The target is a bacterial NIPSNAP domain-containing protein.

Target sequence: MSLIHRRIFYAKVGAANELVQLMHDDNSAMARFGSAINSRILTDHMTGRSDRVVMEWEADDIWSMDAAMNQVMANPEGADFFGEWMEKLNALIHYSEGELWDVR

Starting minibinder sequence: SDSLWVNVKVFREEDGPRVTIRRNKRFESMTEEDLFAIYFLLSDFLRFHGFKPPETFEEAKKWLKKHLKQ

Co-folded model of the target and the binder:
């Protein structure tokens, strides 16, 4: 069984493409400073919202997700990157939703 | 135990964050792993909106007990 950590972000007007790039930056930094977590970036297909960007992480359990985050944050370069990343995120979104799902 | 499903919303309001947590099981049915996963999720989304999350899992569990006990 595995766990899905789903981040659902709603972009401010005109910010959706920049938000998608920011999610790619997150994935790149996780791979560089930590361990690669199975992830994907989703937007609505054709008929959905143009302002919604979804980032999913899939891992065996929450402990493996936490371990990956701890590894990244223990590296000063990682901590600096994600400090700036969070500021950029806050500037691009109206609000967000988080979800947890089990894969059966 | 049963699979956990959770949705966390964080809104910025004038007097601080408003947090809404929807889930498919009662607090009393949640394992330690379930609670930690919610803490992980909650912490992310509070930070995304410029708020400080609970500093420790023990603080988070107290908060969740109070917030989810219904």
């Amino acid at each position: 069984m595995s766990l899905i950590h789903r981040r659902i972000f709603y972009a401010k007007v005109g910010a959706a493409n920049e938000l998608v790039q920011l999610m790619h930056d997150d994935n790149s930094a996780m791979a560089r400073f930590g361990s690669a977590i199975n992830s994907r970036i989703l937007t609505d297909h054709m008929t959905g919202r143009s302002d919604r960007v979804v980032m999913e992480w899939e891992a065996d359990d929450i402990w493996s997700m936490d371990a990956a985050m701890n590894q990244v944050m223990a590296n000063p370069e990682g901590a600096d990157f994600f400090g700036e990343w969070m500021e950029k995120l806050n500037a691009l979104i109206h609000y967000s939703e988080g979800e947890l799902w089990d894969v059966r | 135990s049963d699979s956990l499903w959770v949705n966390v919303k964080v809104f910025r309001e004038e007097d601080g964050p408003r947090v809404t947590i929807r889930r498919n099981k009662r607090f009393e049915s949640m394992t330690e792993e379930d609670l930690f996963a919610i803490y992980f999720l909650l912490s992310d989304f509070l930070r995304f909106h410029g708020f400080k999350p609970p500093e420790t899992f023990e603080e988070a569990k107290k908060w969740l007990k109070k917030h989810l006990k219904q």

Every structure and every effect on binding described here is a computational prediction, not a measurement.

## Variant 1: K9R

K9R replaces a lysine on the binder's first strand that rests against target E97. Predicted affinity goes up, and this variant becomes the working design.

The arginine forms a salt bridge with target E97 and lies against target Y95, while binder V10 gains a backbone hydrogen bond to target S96. Arginine's flat, charged tip probably suits this spot because it can pair with a carboxylate and cover an aromatic ring at once.

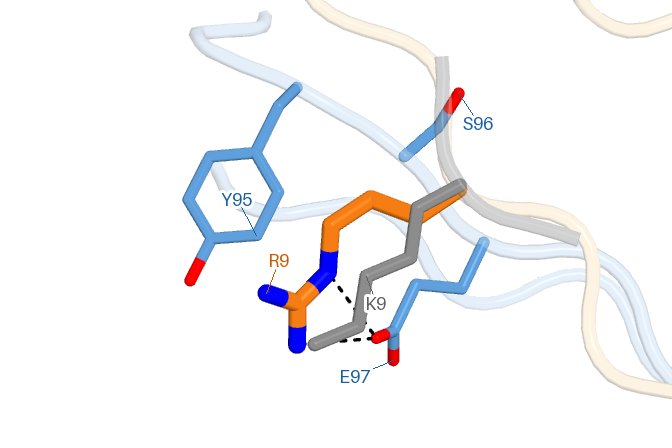
K9R with target Y95, S96 and E97, showing the old side chain in gray, the new one in orange and target residues in blue. Each close-up shows one of several predicted models, with close polar atoms joined by dashes; the text follows the consensus of the predictions, so the two can differ.

## Variant 2: F36Y

F36Y adds a hydroxyl to a ring on the binder's first helix that touches target I62, W63 and D66. In the model, this variant seems to bind about as strongly as the working design, so F36 stays.

The tyrosine hydrogen-bonds to target D66 and still touches W63, but its contact with I62 and some packing elsewhere are lost. The gain and the losses may cancel.

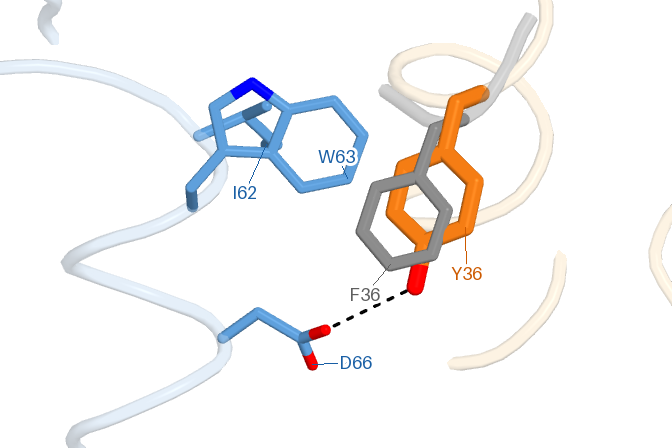
F36Y with target I62, W63 and D66.

## Variant 3: F48M

F48M changes a residue farther along that helix, where phenylalanine meets target R7, F9, W85, M86 and L89. Relative to the working design, predicted binding improves greatly, and the substitution is carried forward with K9R.

Methionine keeps all those partners except M86, and its backbone hydrogen-bonds to target N90. Binder R12 and H49 also reach N90, although binder V6 loses its backbone bond to target L100. A flexible, nonpolar chain may fit this hydrophobic patch more easily than a rigid ring, letting its neighbors settle against the target.

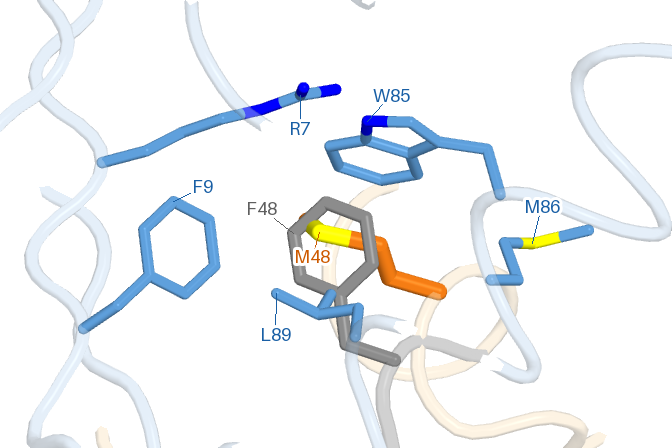
F48M with target R7, F9, W85, M86 and L89.

## Variant 4: L41R

L41R puts a charge on the first helix where leucine lies across target G98, E99 and L100. According to the prediction, it makes the binder far worse at holding the target, and L41 is retained.

The model cannot place this variant reliably, so there are no new contacts to interpret. One plausible cause is the cost of removing water from a long, charged side chain and squeezing it against the target's strand.

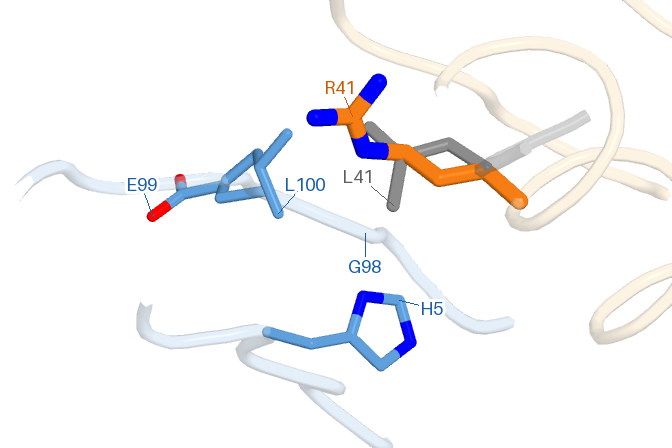
L41R with target H5, G98, E99 and L100.

## Variant 5: M48E

M48E replaces the methionine nestled among target R7, F9, W85 and L89. The computed verdict is strongly destabilizing for binding, so the working design keeps M48.

Glutamate touches only target F9 and L89, and the hydrogen bond to N90 disappears. Binder V10 also loses its backbone pairing with target S96. No salt bridge forms with target R7, so the substitution probably leaves an uncompensated charge in largely hydrophobic surroundings.

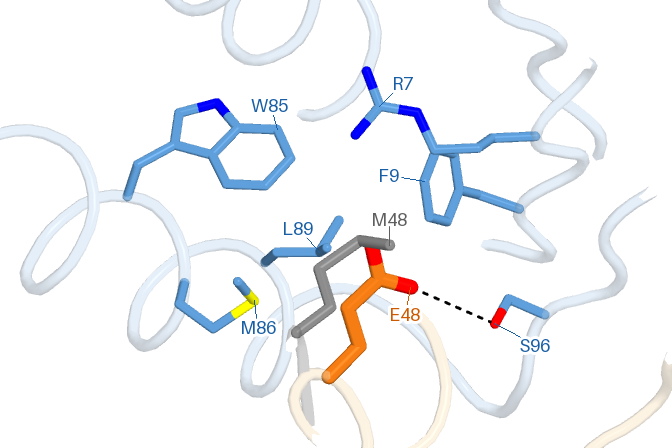
M48E with target R7, F9, W85, M86, L89 and S96.

## Variant 6: F11T

F11T shrinks a first-strand residue that leans on target Y95. The modelled interface is likely on a par with that of the working design, which keeps F11.

Threonine still touches target Y95, suggesting that this contact does not require an aromatic ring. Its general preference for strands may help offset its smaller surface.

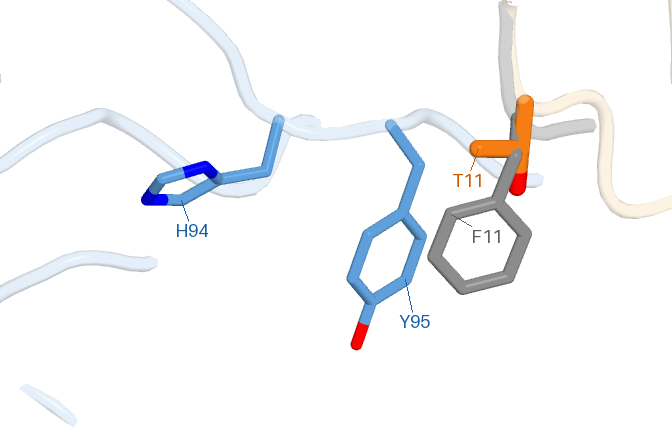
F11T with target H94 and Y95.

## Variant 7: L41V

L41V shortens the helix leucine that covers target G98, E99 and L100. Predicted affinity goes down, and the substitution is set aside.

Valine touches target H5, G98 and L100 but no longer E99. Binder V6 regains its backbone bond to target L100, without making up the difference. Being hydrophobic is apparently not enough here: valine has less reach than leucine and is generally less favorable in a helix.

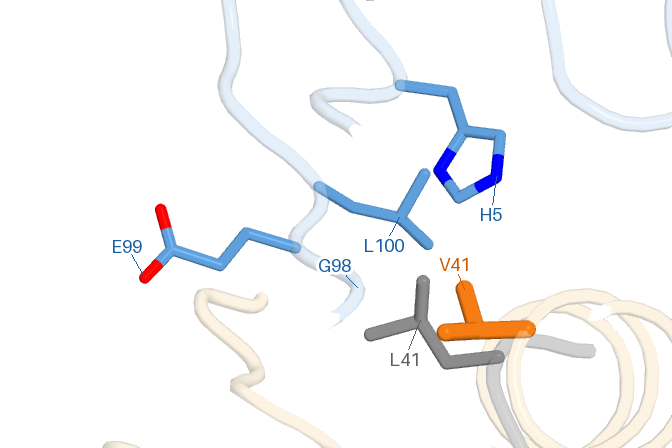
L41V with target H5, G98, E99 and L100.

## Variant 8: R47M

R47M removes the charge from a first-helix residue that only grazes target M86. This variant appears in the prediction to bind about as tightly as the working design, and R47 remains.

Methionine makes similarly faint contact with target M86. Position 47 probably lies at the rim of the interface, where its charge matters little.

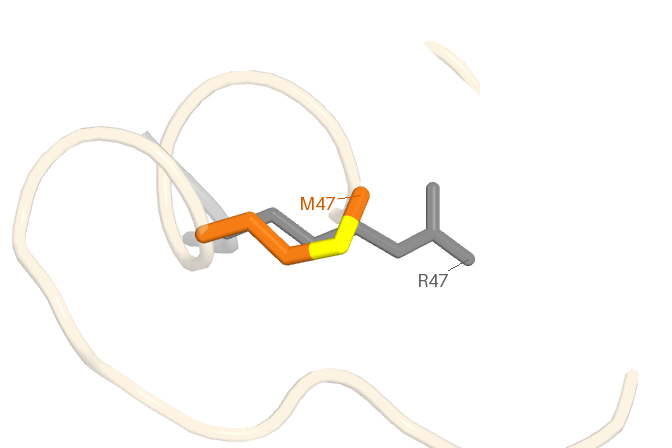
R47M, with no target residue near enough to be drawn.

## Variant 9: V8S

V8S alters a first-strand valine whose backbone hydrogen-bonds to that of target G98. Modelled binding deteriorates sharply relative to the working design, so V8 stays.

Serine keeps the backbone bond, but its binder neighbors lose packing, N7 against target E97 and R9 against target Y95. Added contacts from the helix do not compensate. Valine branches at its beta carbon, which favors an extended backbone, so it may be holding this stretch in shape for pairing with the target.

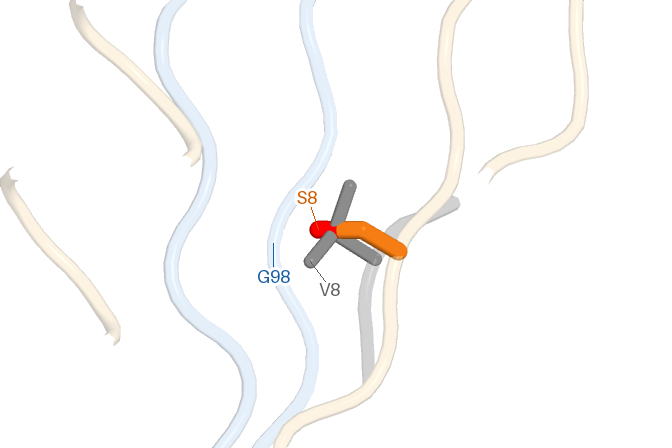
V8S with target G98.

## Variant 10: V8T

V8T exchanges a methyl for a hydroxyl on the same valine, the backbone partner of target G98. The prediction makes the binder worse at holding the target, and the working design is unchanged.

The backbone bond persists, and the contacts do not explain the loss. Threonine preserves valine's branched shape, perhaps why it costs less than serine. The remaining penalty suggests that nonpolar character matters too.

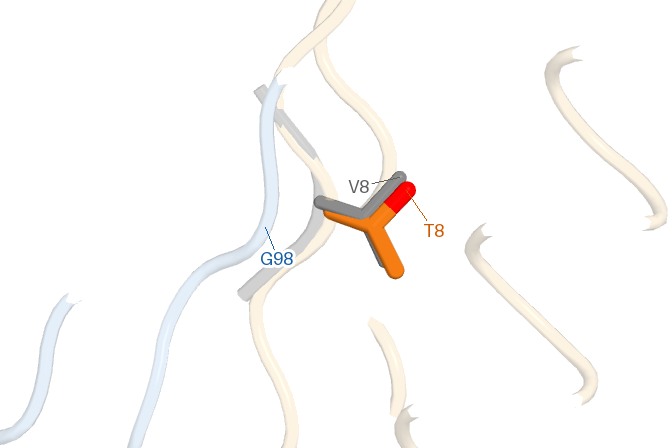
V8T with target G98.

## Variant 11: W5R

W5R replaces a tryptophan in the binder's N-terminal loop that sits against target W101. The change is computed to be neutral for binding and is not carried forward.

Arginine also lies on target W101. Elsewhere, binder R22 forms a salt bridge with target E97 and binder D44 touches target M69, with no net benefit. The target's ring seems to accept a long cationic neighbor as readily as an aromatic one.

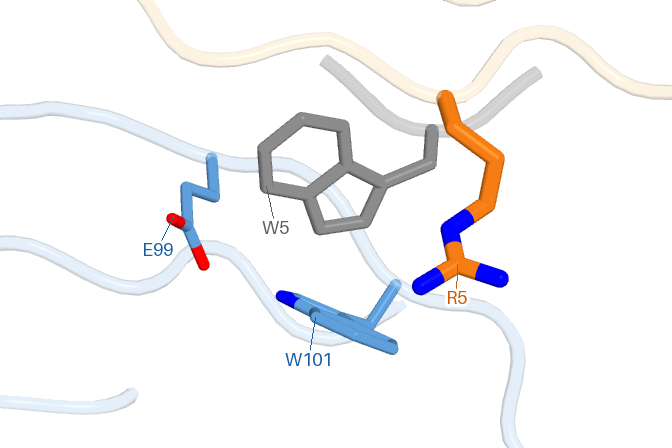
W5R with target E99 and W101.

## Variant 12: R47Y

R47Y places a ring at the helix position where arginine brushes target M86. The predicted interface is probably as good as that of the working design, which retains R47.

Tyrosine makes fuller contact, reaching target M73 as well as M86. Together with R47M, this suggests that extra packing at this edge contributes little.

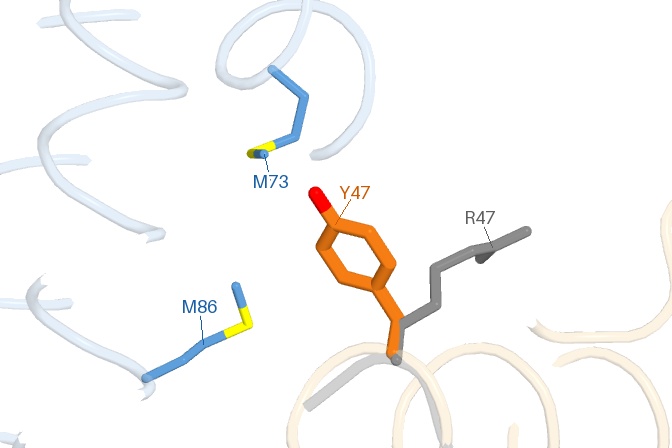
R47Y with target M73 and M86.

## Variant 13: V6Y

V6Y enlarges a first-strand valine that makes only glancing contact with target G98, E99 and L100. Predicted affinity falls steeply, so V6 is kept.

Tyrosine presses against target L100 and the helix gains some contacts, but binder N7 loses its packing on target E97. The bulky ring may disturb how the strands lie together, although the contacts alone hardly account for so large a loss.

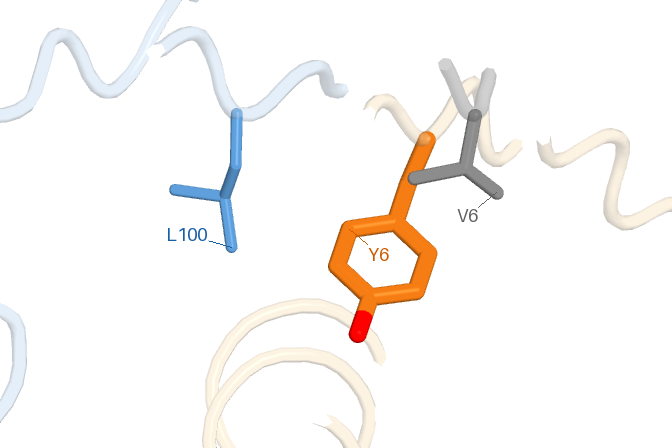
V6Y with target L100.

## Variant 14: W5H

W5H puts a smaller ring in place of the loop tryptophan that touches target W101. The modelled variant seems to bind about as well as the working design, and W5 stays.

Histidine maintains the contact with target W101. Since tryptophan, arginine and histidine fare alike, this position appears to tolerate differences in both size and charge.

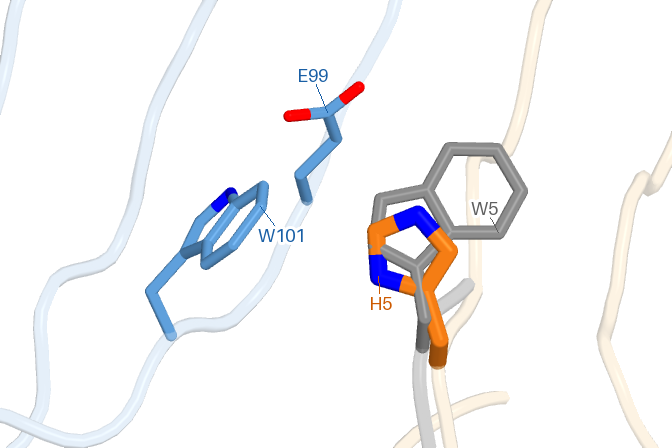
W5H with target E99 and W101.

## Variant 15: F36Y

F36Y comes up again, now in a binder carrying M48, where F36 touches target I62 and W63. Relative to the working design, expected binding is essentially unchanged, so phenylalanine remains.

This time tyrosine keeps both contacts and makes no hydrogen bond to target D66. In either background, the ring probably does the useful work and the hydroxyl adds little.

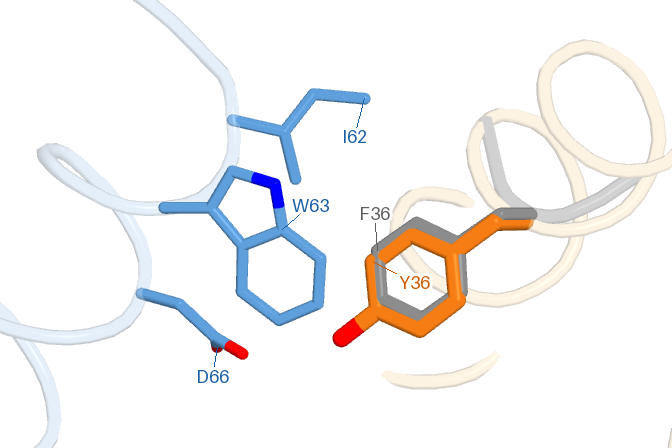
F36Y with target I62, W63 and D66.

## Variant 16: H49Y

H49Y replaces a first-helix histidine that hydrogen-bonds to target N90 and S96 and touches I93. According to the prediction, the binder becomes much worse at holding the target, and H49 is retained.

Tyrosine still bonds to target S96 and contacts I93, but it rests against N90 without a hydrogen bond. Binder R12 loses its contact with N90 as well. Histidine's compact ring, with two nitrogens, probably bridges these polar partners in a way the longer tyrosine cannot.

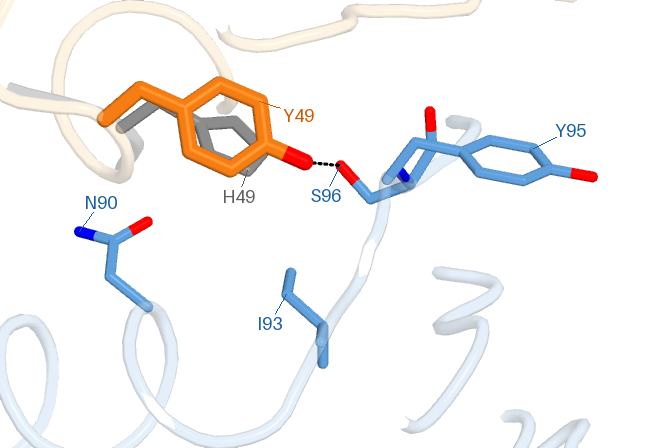
H49Y with target N90, I93, Y95 and S96.

## Variant 17: L41Y

L41Y introduces an aromatic ring where the helix leucine meets target G98, E99 and L100. The computed effect on binding is strongly destabilizing, so L41 stays.

Tyrosine hydrogen-bonds to target H5 and to the backbone of target R6 and E99. However, it gives up contact with target L100, and binder D44 loses its own bond to target H5. New hydrogen bonds need not repay the disruption of existing interactions. With the arginine and valine results, this points to a site that favors leucine's size and nonpolar surface.

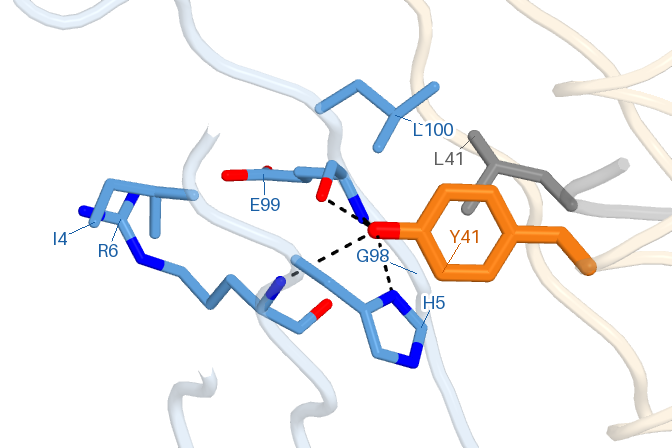
L41Y with target I4, H5, R6, G98, E99 and L100.

## Variant 18: F45L

F45L trims a first-helix residue that spans target R7, S96, E97 and G98. The modelled interface is likely better than that of the working design, and the substitution is carried forward.

Leucine touches only target E97, while neighboring binder D44 gains packing against target H5. The smaller side chain may relieve crowding and let the helix sit more comfortably, which would explain a gain despite less direct contact.

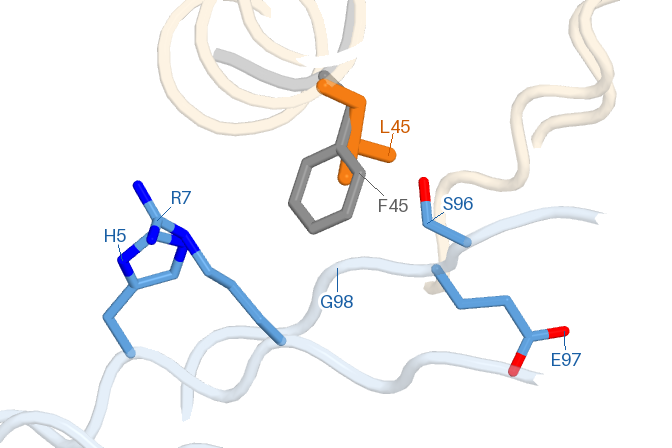
F45L with target H5, R7, S96, E97 and G98.

## Variant 19: V8E

V8E puts a negative charge on the strand position paired with target G98. Predicted affinity drops below that of the working design, which keeps V8.

The backbone bond survives, but binder F40 loses contact with target L100, and binder D44 and M48 lose their hydrogen bonds to target H5 and N90, respectively. Serine, threonine and glutamate all fall short here, so a nonpolar side chain may be needed to seat the strand and helix together.

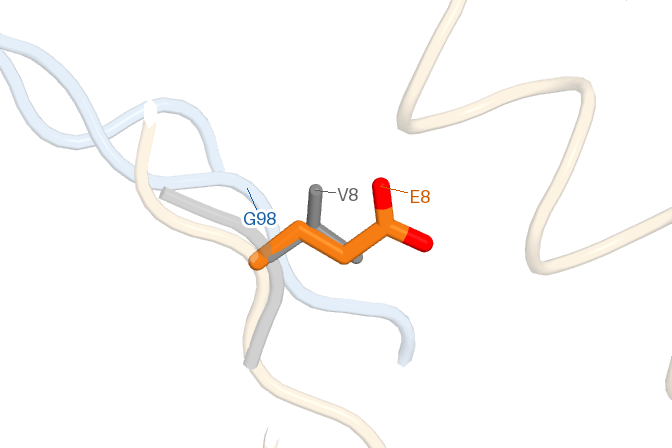
V8E with target G98.

## What the target wants from a binder

The best design overall is K9R+F48M+F45L. It is predicted to bind far better than the starting design, and its interface is modelled with confidence.

Final sequence: SDSLWVNVRVFREEDGPRVTIRRNKRFESMTEEDLFAIYFLLSDLLRMHGFKPPETFEEAKKWLKKHLKQ

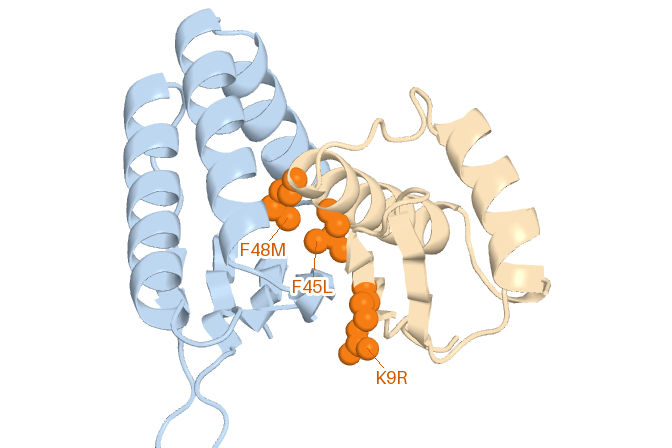
The final complex, with the target in pale blue, the binder in pale orange and the side chains that differ from the start as orange spheres.

The predictions favor a binder strand that pairs with the target's strand, binder V8 with target G98 and binder V10 with target S96. Valine is preferred to polar residues at position 8 and to bulky tyrosine at position 6. Arginine suits position 9, where it engages target Y95 and E97, and binder N7 and R22 add polar contacts to E97.

On the helix, the predictions favor moderately sized nonpolar side chains: leucine at 41 and 45, and methionine at 48 against target F9, W85 and L89. Histidine at 49 links target N90 and S96. Binder F40 packs broadly around target I62, M65 and M69, and binder D44 pairs with target H5 and R7, though neither is tested by substitution.

Binder positions 5, 11, 36 and 47 tolerate the alternatives tried, without predicted gain. Beyond polarity at 8 and bulk at 6, the changes to avoid are charge at 41 or 48, a shorter side chain at 41, tyrosine at 41 or 49, and a return to phenylalanine at 45 or 48.